# Side-chain changes in a nanobody modelled against a lipocalin/fatty-acid binding domain protein

The target is a lipocalin/cytosolic fatty-acid binding domain-containing protein from Obtectomera, and its sequence may represent a single domain. The site spans a helical patch, neighbouring strands and adjoining loops.

Target sequence: MAYLGKQYKYVRSENFEEFVNSCGLSEEQAKGYINFKPCQKLMKDGDRYVYTTTSDQWNRELVFKSGVEFDERIGDFDSKTVITVDGNVMTQVQKFDDGKVITFKREFNGNDLVVTITNSSWDGVAKRFYKV

Starting nanobody: QVQLVESGGGLVQTGDSLRLSCAASGRTSKIVVMGWFRQAPGKERELVAAIEPGTPTIYYADFAKGRFTISRDNAKNMLYLRMSSLKPEDTAVYYCAADSSHPPDFAAFSFDYWGQGTQVTVSS

The two are predicted to dock like this:
């Protein structure tokens, strides 16, 4: 609850380039993802959440209900996505038509945010670190 | 093979609201992002807002946040931009645009299809 509305700024990553390369993106798309280091914010609005990522050029907003599946587009791929907010943990599961599953686990610990990323077709684990 | 036609521009006063519309036709099933851009005299074209059809994802430029609302009617293949609290600085030609390839979440948009534009003029 205390983490809602706070803006978490990018600090560093571990194995993120390997994760991005595991996703089957074009070289140009992969380069864009690897170099993108936005701020993140989660807000609650009634029974919905607004997840915002902020870059130099725009703000991306994603509105969702916890545990309710929605369609999400990632590059040229469509995902059936569920985001669950449980206490200080926000878990995003993306399921693709080819059976691939990508998971983002966001743990909000006071002024720190750690995002742990897995891909079912890749045997590594990536992390991204953020702070207020 | 996507055609975009804007409407709803005009002359308004500071503080007014205005709704722009964009009708999409042709091979619209290929469209993965639609958006509004604007270009003021002597300036480069800049993103106003964008939407991914069929998903809850929306993008806004900083200047549009809180004042402009983008929306889509999928049944009618219409894209809308509701602009409120208009300022003279919002004076520009507004373009509807569409893209058949999704930009990465982390990269700039690249748009393949453009409308002719609709003029919005905000007087003081």
């Amino acid at each position: 609850m205390a983490y809602l509305g706070k803006q978490y700024k990018y600090v560093r990553s571990e194995n993120f380039e390997e994760f991005v390369n595991s996703c089957g993106l074009s070289e140009e798309q992969a380069k864009g993802y690897i170099n993108f280091k936005p701020c993140q914010k989660l807000m609650k609005d009634g029974d919905r959440y607004v997840y915002t990522t902020t870059s130099d050029q725009w703000n991306r907003e994603l509105v969702f209900k916890s545990g309710v599946e929605f369609d999400e587009r990632i590059g040229d791929f469509d995902s059936k996505t569920v985001i669950t907010v449980d206490g200080n943990v926000m878990t995003q599961v993306q399921k693709f038509d080819d059976g691939k599953v990508i998971t983002f686990k966001r743990e909000f610990n006071g002024n720190d945010l750690v995002v742990t990323i897995t891909n079912s077709s890749w045997d590594g684990v990536a992390k991204r670190f953020y702070k207020v | 093979q996507v055609q975009l036609v804007e409407s709803g521009g005009g002359l308004v006063q500071t503080g007014d609201s205005l709704r722009l519309s964009c009708a999409a036709s042709g091979r619209t099933s290929k469209i993965v992002v639609m958006g509004w851009f604007r270009q003021a005299p002597g300036k480069e074209r800049e993103l106003v807002a964008a939407i991914e059809p069929g998903t809850p994802t929306i993008y806004y430029a900083d200047f549009a946040k809180g004042r402009f609302t983008i929306s889509r009617d999928n049944a009618k293949n219409m894209l809308y931009l509701r602009m409120s609290s208009l300022k003279p600085e919002d004076t520009a030609v507004y373009y509807c645009a569409a893209d058949s390839s999704h930009p990465p979440d982390f990269a700039a948009f690249s748009f393949d299809y453009w409308g002719q534009g609709t003029q919005v003029t905000v007087s003081s």

Residues are numbered sequentially along each chain, not by an antibody scheme. Initially, binder CDR2 and the adjacent framework pair backbone to backbone with target N59 and E61, while CDR3 reaches target Q29, Y33, F36, W58, R60, R73 and G75.

All structures and outcomes are computational estimates, and none has been measured. Each mutant is built on and compared with the working design, the best so far.

## P104A

P104A is predicted to be harmful. In CDR3, binder P104 rests against target Q29 and Y33, whereas the alanine mutant cannot be placed reliably. Proline supplies both a packing surface and backbone rigidity, and losing either could matter.

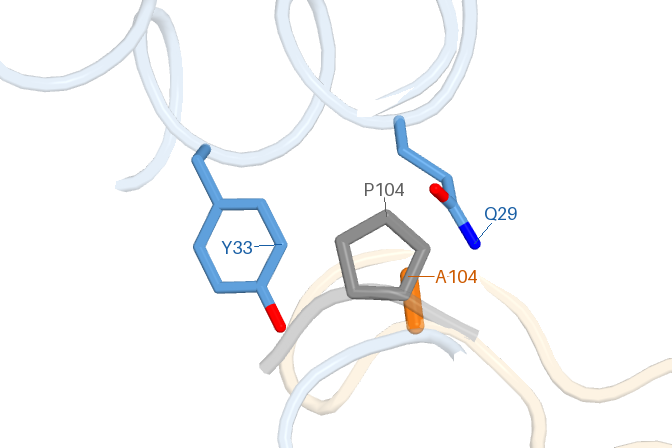
Binder P104A beside target Q29 and Y33, with the old side chain gray, the new one orange and target residues blue. Here and below, any dashes link polar atoms that lie close in one sampled model; a bond that most other predictions lack is treated as absent in the text.

## T57I + F106Y

T57I + F106Y outperforms the starting nanobody in silico and becomes the working design. In CDR2, isoleucine keeps threonine's contact with target R60 and adds target L62, a natural partner for a nonpolar side chain. In CDR3, tyrosine retains phenylalanine's contact with target Y33, loses target F36 and gains a backbone hydrogen bond to target W58. Binder T55 also loses contact with target E72. Neither change can be credited alone.

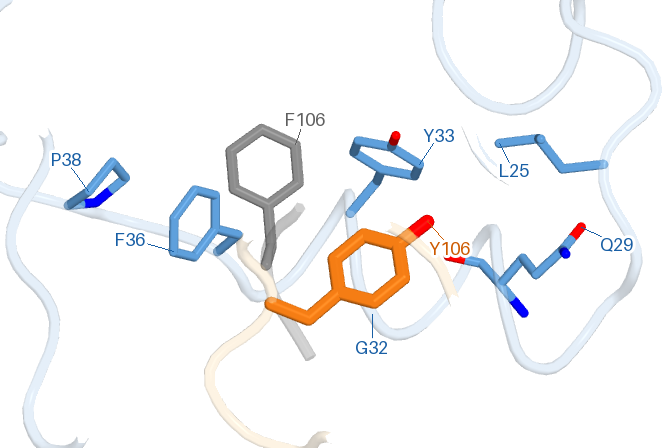
Binder F106Y with target L25, Q29, G32, Y33, F36 and P38.

## H102Y + A107W

With H102Y + A107W, the modelled interface deteriorates sharply. Both CDR3 residues previously make only glancing contact, H102 with target G75 and A107 with target Q57 and W58. The mutant has no dependable pose. The larger rings may not fit, but their effects cannot be separated.

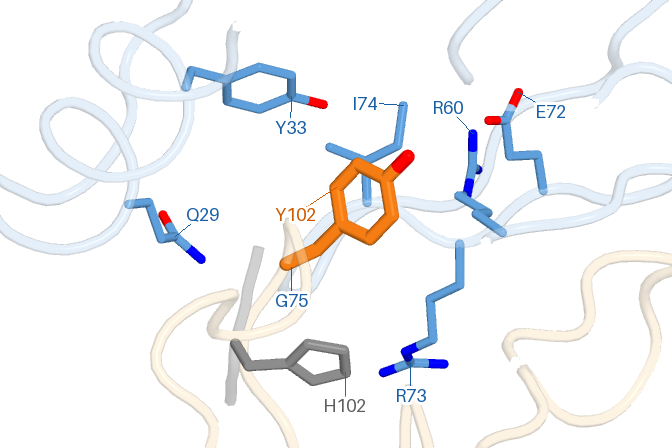
Binder H102Y among target residues including Y33, R60, R73 and G75.

## T55Q

T55Q is predicted to be very harmful. Binder T55, in CDR2, lies against target D71, and with glutamine the binding arrangement becomes uncertain. A longer, more flexible side chain may suit this spot less well than compact threonine.

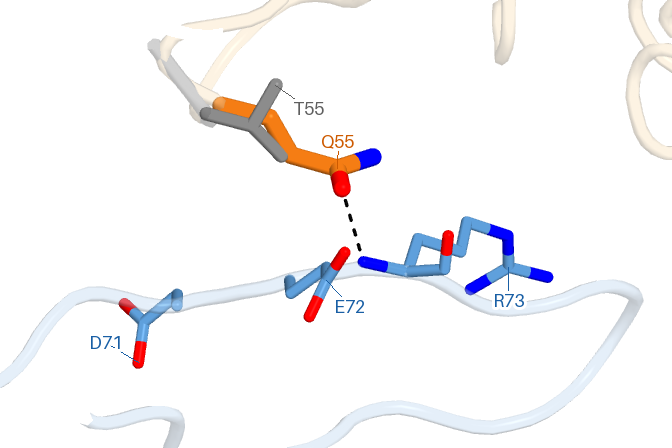
Binder T55Q near target D71, E72 and R73.

## F109V

F109V underperforms by a wide margin in silico. The CDR3 phenylalanine meets target W58, and no trustworthy complex emerges with valine. Although hydrophobic, valine is probably too short to replace a contact between aromatic rings.

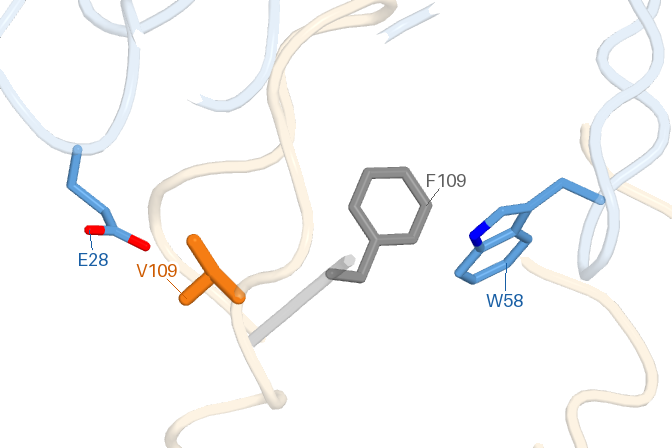
Binder F109V laid onto the earlier design's pose, with target E28 and W58.

## P56F

The modelled interface deteriorates greatly with P56F. Binder P56, in CDR2, nestles against target L62 and F70, while the mutant's placement is unresolved. These nonpolar neighbours might seem to invite phenylalanine, but proline's small size or its constraint on the loop may matter more.

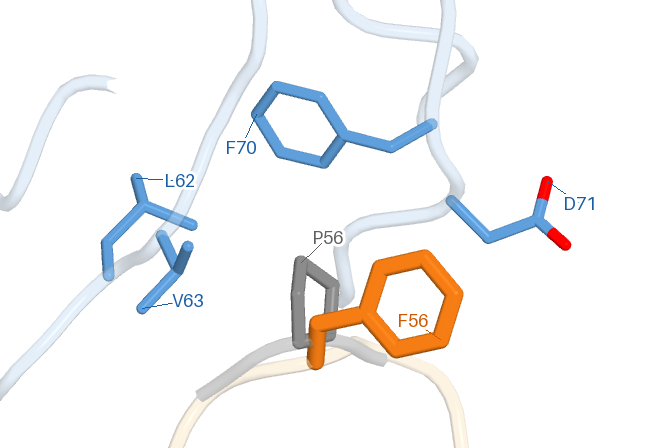
Binder P56F superimposed on the earlier design's pose, with target L62, V63, F70 and D71.

## F109Q

F109Q is predicted to be strongly harmful. It removes the CDR3 ring that contacts target W58 and leaves no reliable pose. With both a polar and a smaller nonpolar replacement faring badly, a broad aromatic surface seems important here.

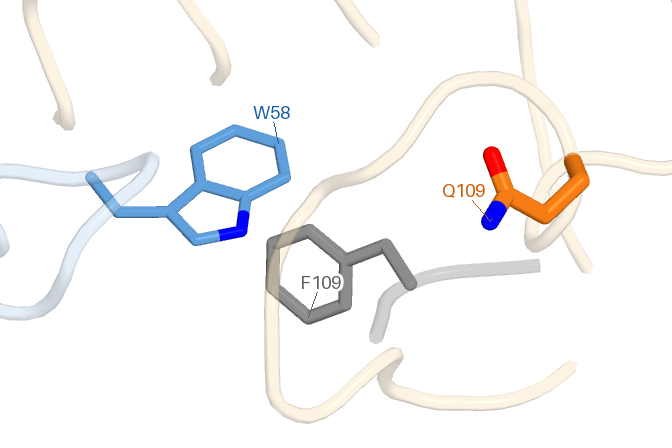
Binder F109Q laid onto the earlier design's pose, with target W58.

## I57G

In silico, I57G falls far short of the working design. Glycine deletes the CDR2 side chain spanning target R60 and L62, and the nanobody is no longer positioned with confidence. Lost packing is a plausible cause, perhaps compounded by a looser backbone.

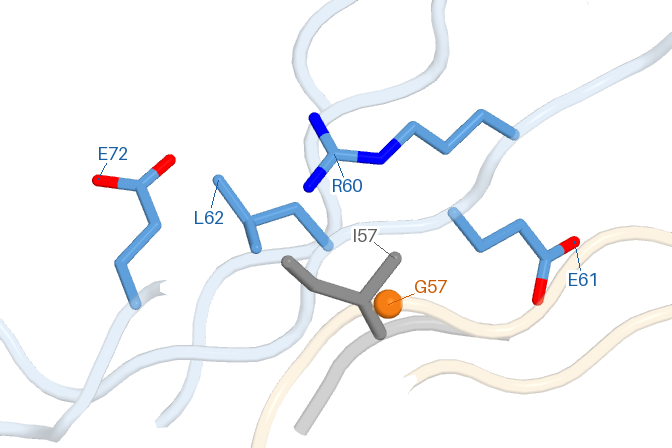
Binder I57G with target R60, E61, L62 and E72.

## T55Y

T55Y makes the modelled interface much worse. Threonine's contact with target D71 gives way to an uncertain pose. Tyrosine keeps a hydroxyl but carries it much farther out. Together with T55Q, this suggests that the CDR2 position favors a short side chain.

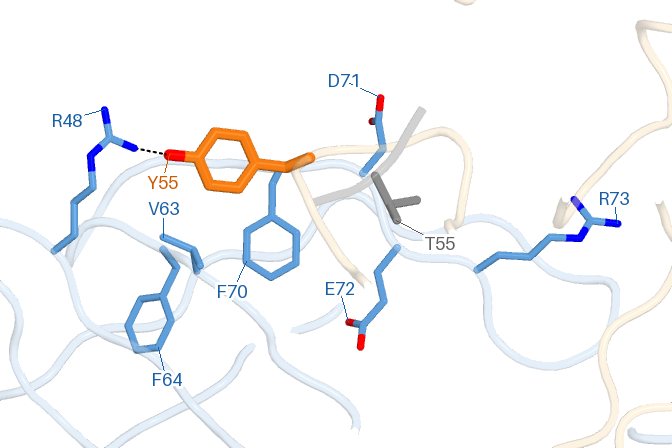
Binder T55Y among target residues including F70, D71, E72 and R73.

## I57E

I57E underperforms severely in silico. Isoleucine contacts target R60 and L62, while the glutamate mutant yields no credible arrangement. Glutamate could in principle pair with arginine, but this CDR2 position appears better served by nonpolar packing.

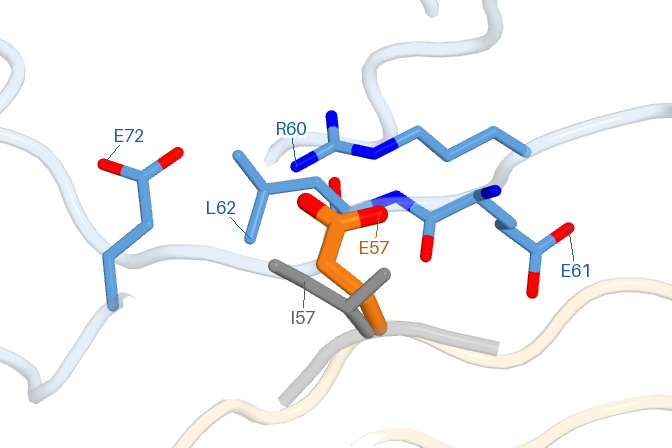
Binder I57E superimposed on the earlier design's pose, with target R60, E61, L62 and E72.

## D105Y

D105Y is predicted to be very helpful and is carried forward. Binder D105, in CDR3, forms a salt bridge with target R60 in the starting model, but just before this change it merely brushes target Y33 and F36. Tyrosine packs against target Y33, F36, W58, R60 and I74, and hydrogen-bonds to R60 and the R73 backbone. Binder framework residue L47 loses its contact with target W58 in this model.

The gain plausibly comes from filling an underused space between the helix and strands, with the ring meeting aromatic neighbours and the hydroxyl available to polar partners.

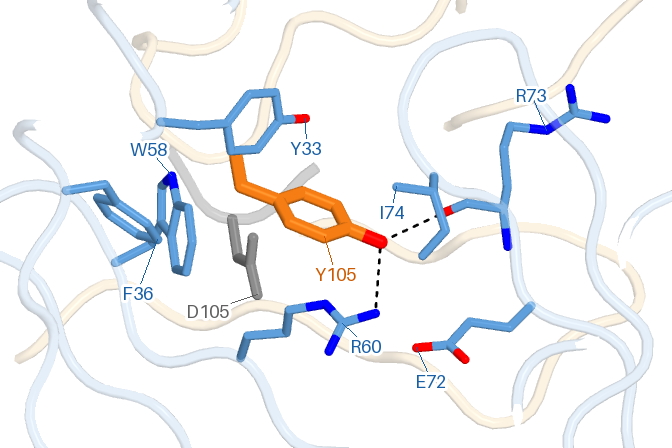
Binder D105Y with target Y33, F36, W58, R60, E72, R73 and I74.

## I58M

The modelled interface improves with I58M, which joins the working design. Both residues make the same backbone-to-backbone hydrogen bond from CDR2 to target E61, so that contact does not explain the gain. Elsewhere, binder K65 now touches target N59 and binder H102 touches target R73, possibly reflecting a small shift in seating.

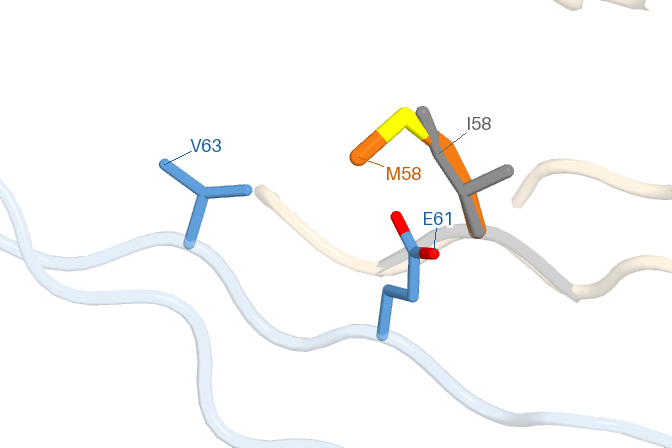
Binder I58M beside target E61 and V63.

## S101Q + Y106L

S101Q + Y106L underperforms in silico. At CDR3 position 101, neither serine nor glutamine contacts the target consistently. Binder Y106 by now covers target Q29, G32, Y33 and F36, whereas leucine reaches only G32. Reduced coverage is a likely cause, although this pair alone cannot establish it.

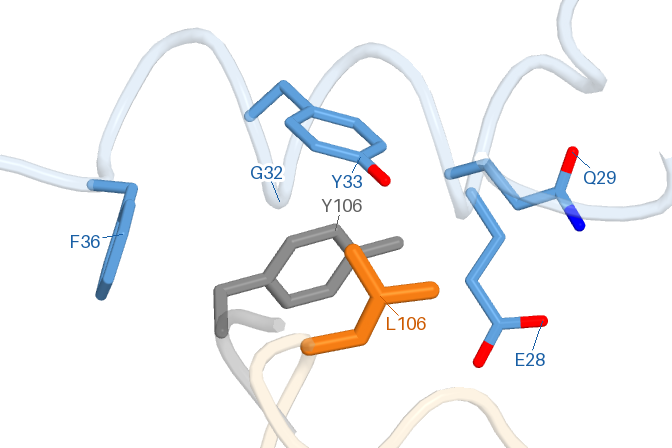
Binder Y106L with target E28, Q29, G32, Y33 and F36.

## G54R

G54R is predicted to be harmful. Glycine and arginine alike only graze target D71 from CDR2, so the added positive charge finds no salt bridge. The contacts leave the decline unexplained, though the loop may depend on glycine's backbone freedom.

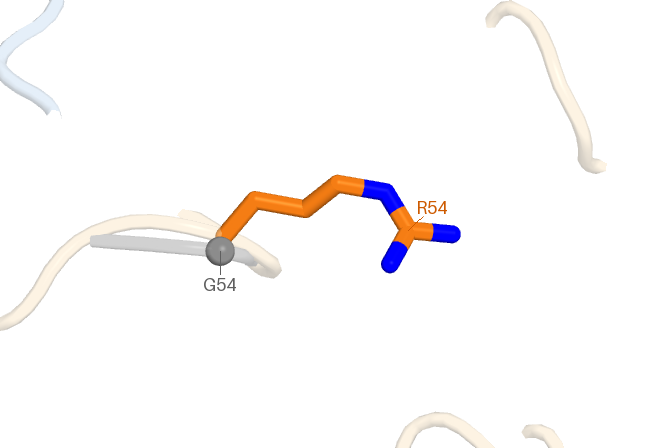
Binder G54R, with no target residue near enough to be drawn.

## Y106L

With Y106L alone, the modelled interface deteriorates. Of tyrosine's contacts with target Q29, G32, Y33 and F36, leucine keeps only Y33. Binder Y105 also loses target Y33, while binder H102 gains a hydrogen bond to target D76. Leucine is thus unfavorable even without S101Q, probably because it covers the helical patch less fully than a flat ring.

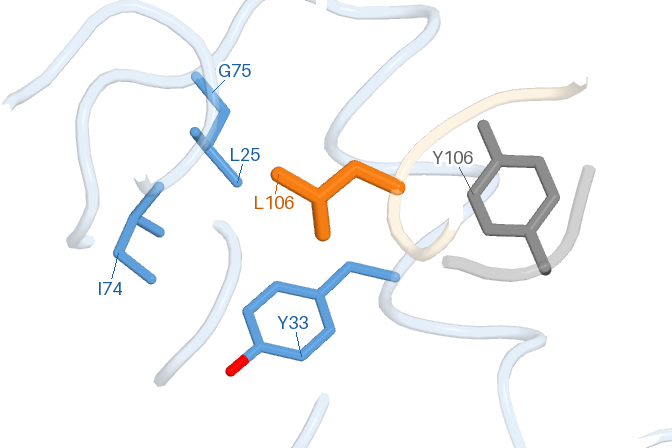
Binder Y106L with the old binder laid onto the new pose, showing target L25, Y33, I74 and G75.

## I57A

I57A underperforms heavily in silico. Like isoleucine, alanine touches target R60 and L62. Binder P56 gains contact with target L62, but binder T55 loses target D71 and binder H102 loses target R73. Considered alongside glycine and glutamate, this suggests that nonpolar bulk at position 57 helps seat the wider interface.

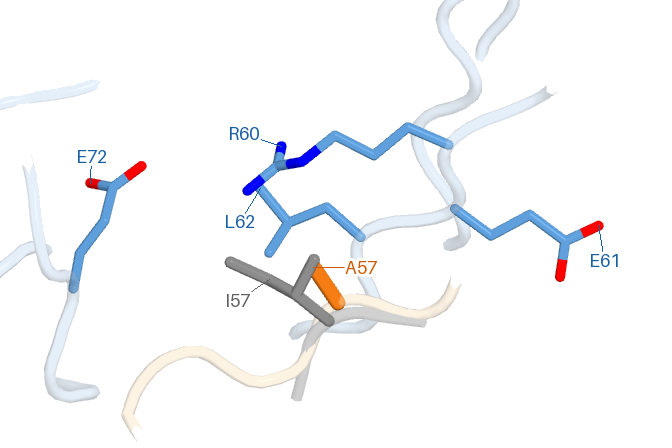
Binder I57A with target R60, E61, L62 and E72.

## T57I + I58M + D105Y + F106Y

The best design overall carries these four changes and far outperforms the starting nanobody in silico. Its interface is predicted with confidence.

Final nanobody: QVQLVESGGGLVQTGDSLRLSCAASGRTSKIVVMGWFRQAPGKERELVAAIEPGTPIMYYADFAKGRFTISRDNAKNMLYLRMSSLKPEDTAVYYCAADSSHPPYYAAFSFDYWGQGTQVTVSS

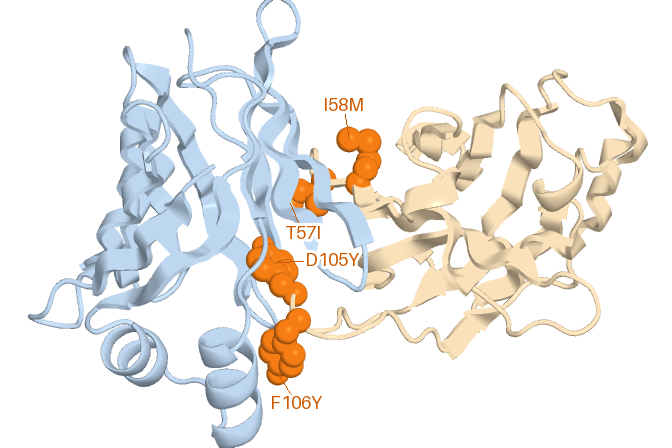
The whole final complex, with the target pale blue, the binder pale orange and side chains that differ from the start as orange spheres.

## What the predictions favor

The predictions favor an aromatic CDR3. In the final model, binder Y105 contacts target Y33, F36 and R60, binder Y106 covers target Q29, G32, Y33 and F36, and binder F109 meets target W58. Tyrosine at 105 is the best-supported single gain, and proline is preferred to alanine at 104.

Along the strands, the models favor backbone pairing of binder P56, M58 and Y60 with target V63, E61 and N59, respectively. The preferred binder side chains here are compact T55 and P56, nonpolar I57 against target R60 and L62, and methionine over isoleucine at 58.

The predictions argue against enlarging binder positions 55 or 56, shrinking 57 or making it acidic, removing the rings at 106 or 109, placing arginine at 54, and introducing H102Y + A107W together. Neither charge added near an oppositely charged target residue helps; the modelled site appears instead to reward well-fitted nonpolar and aromatic surfaces.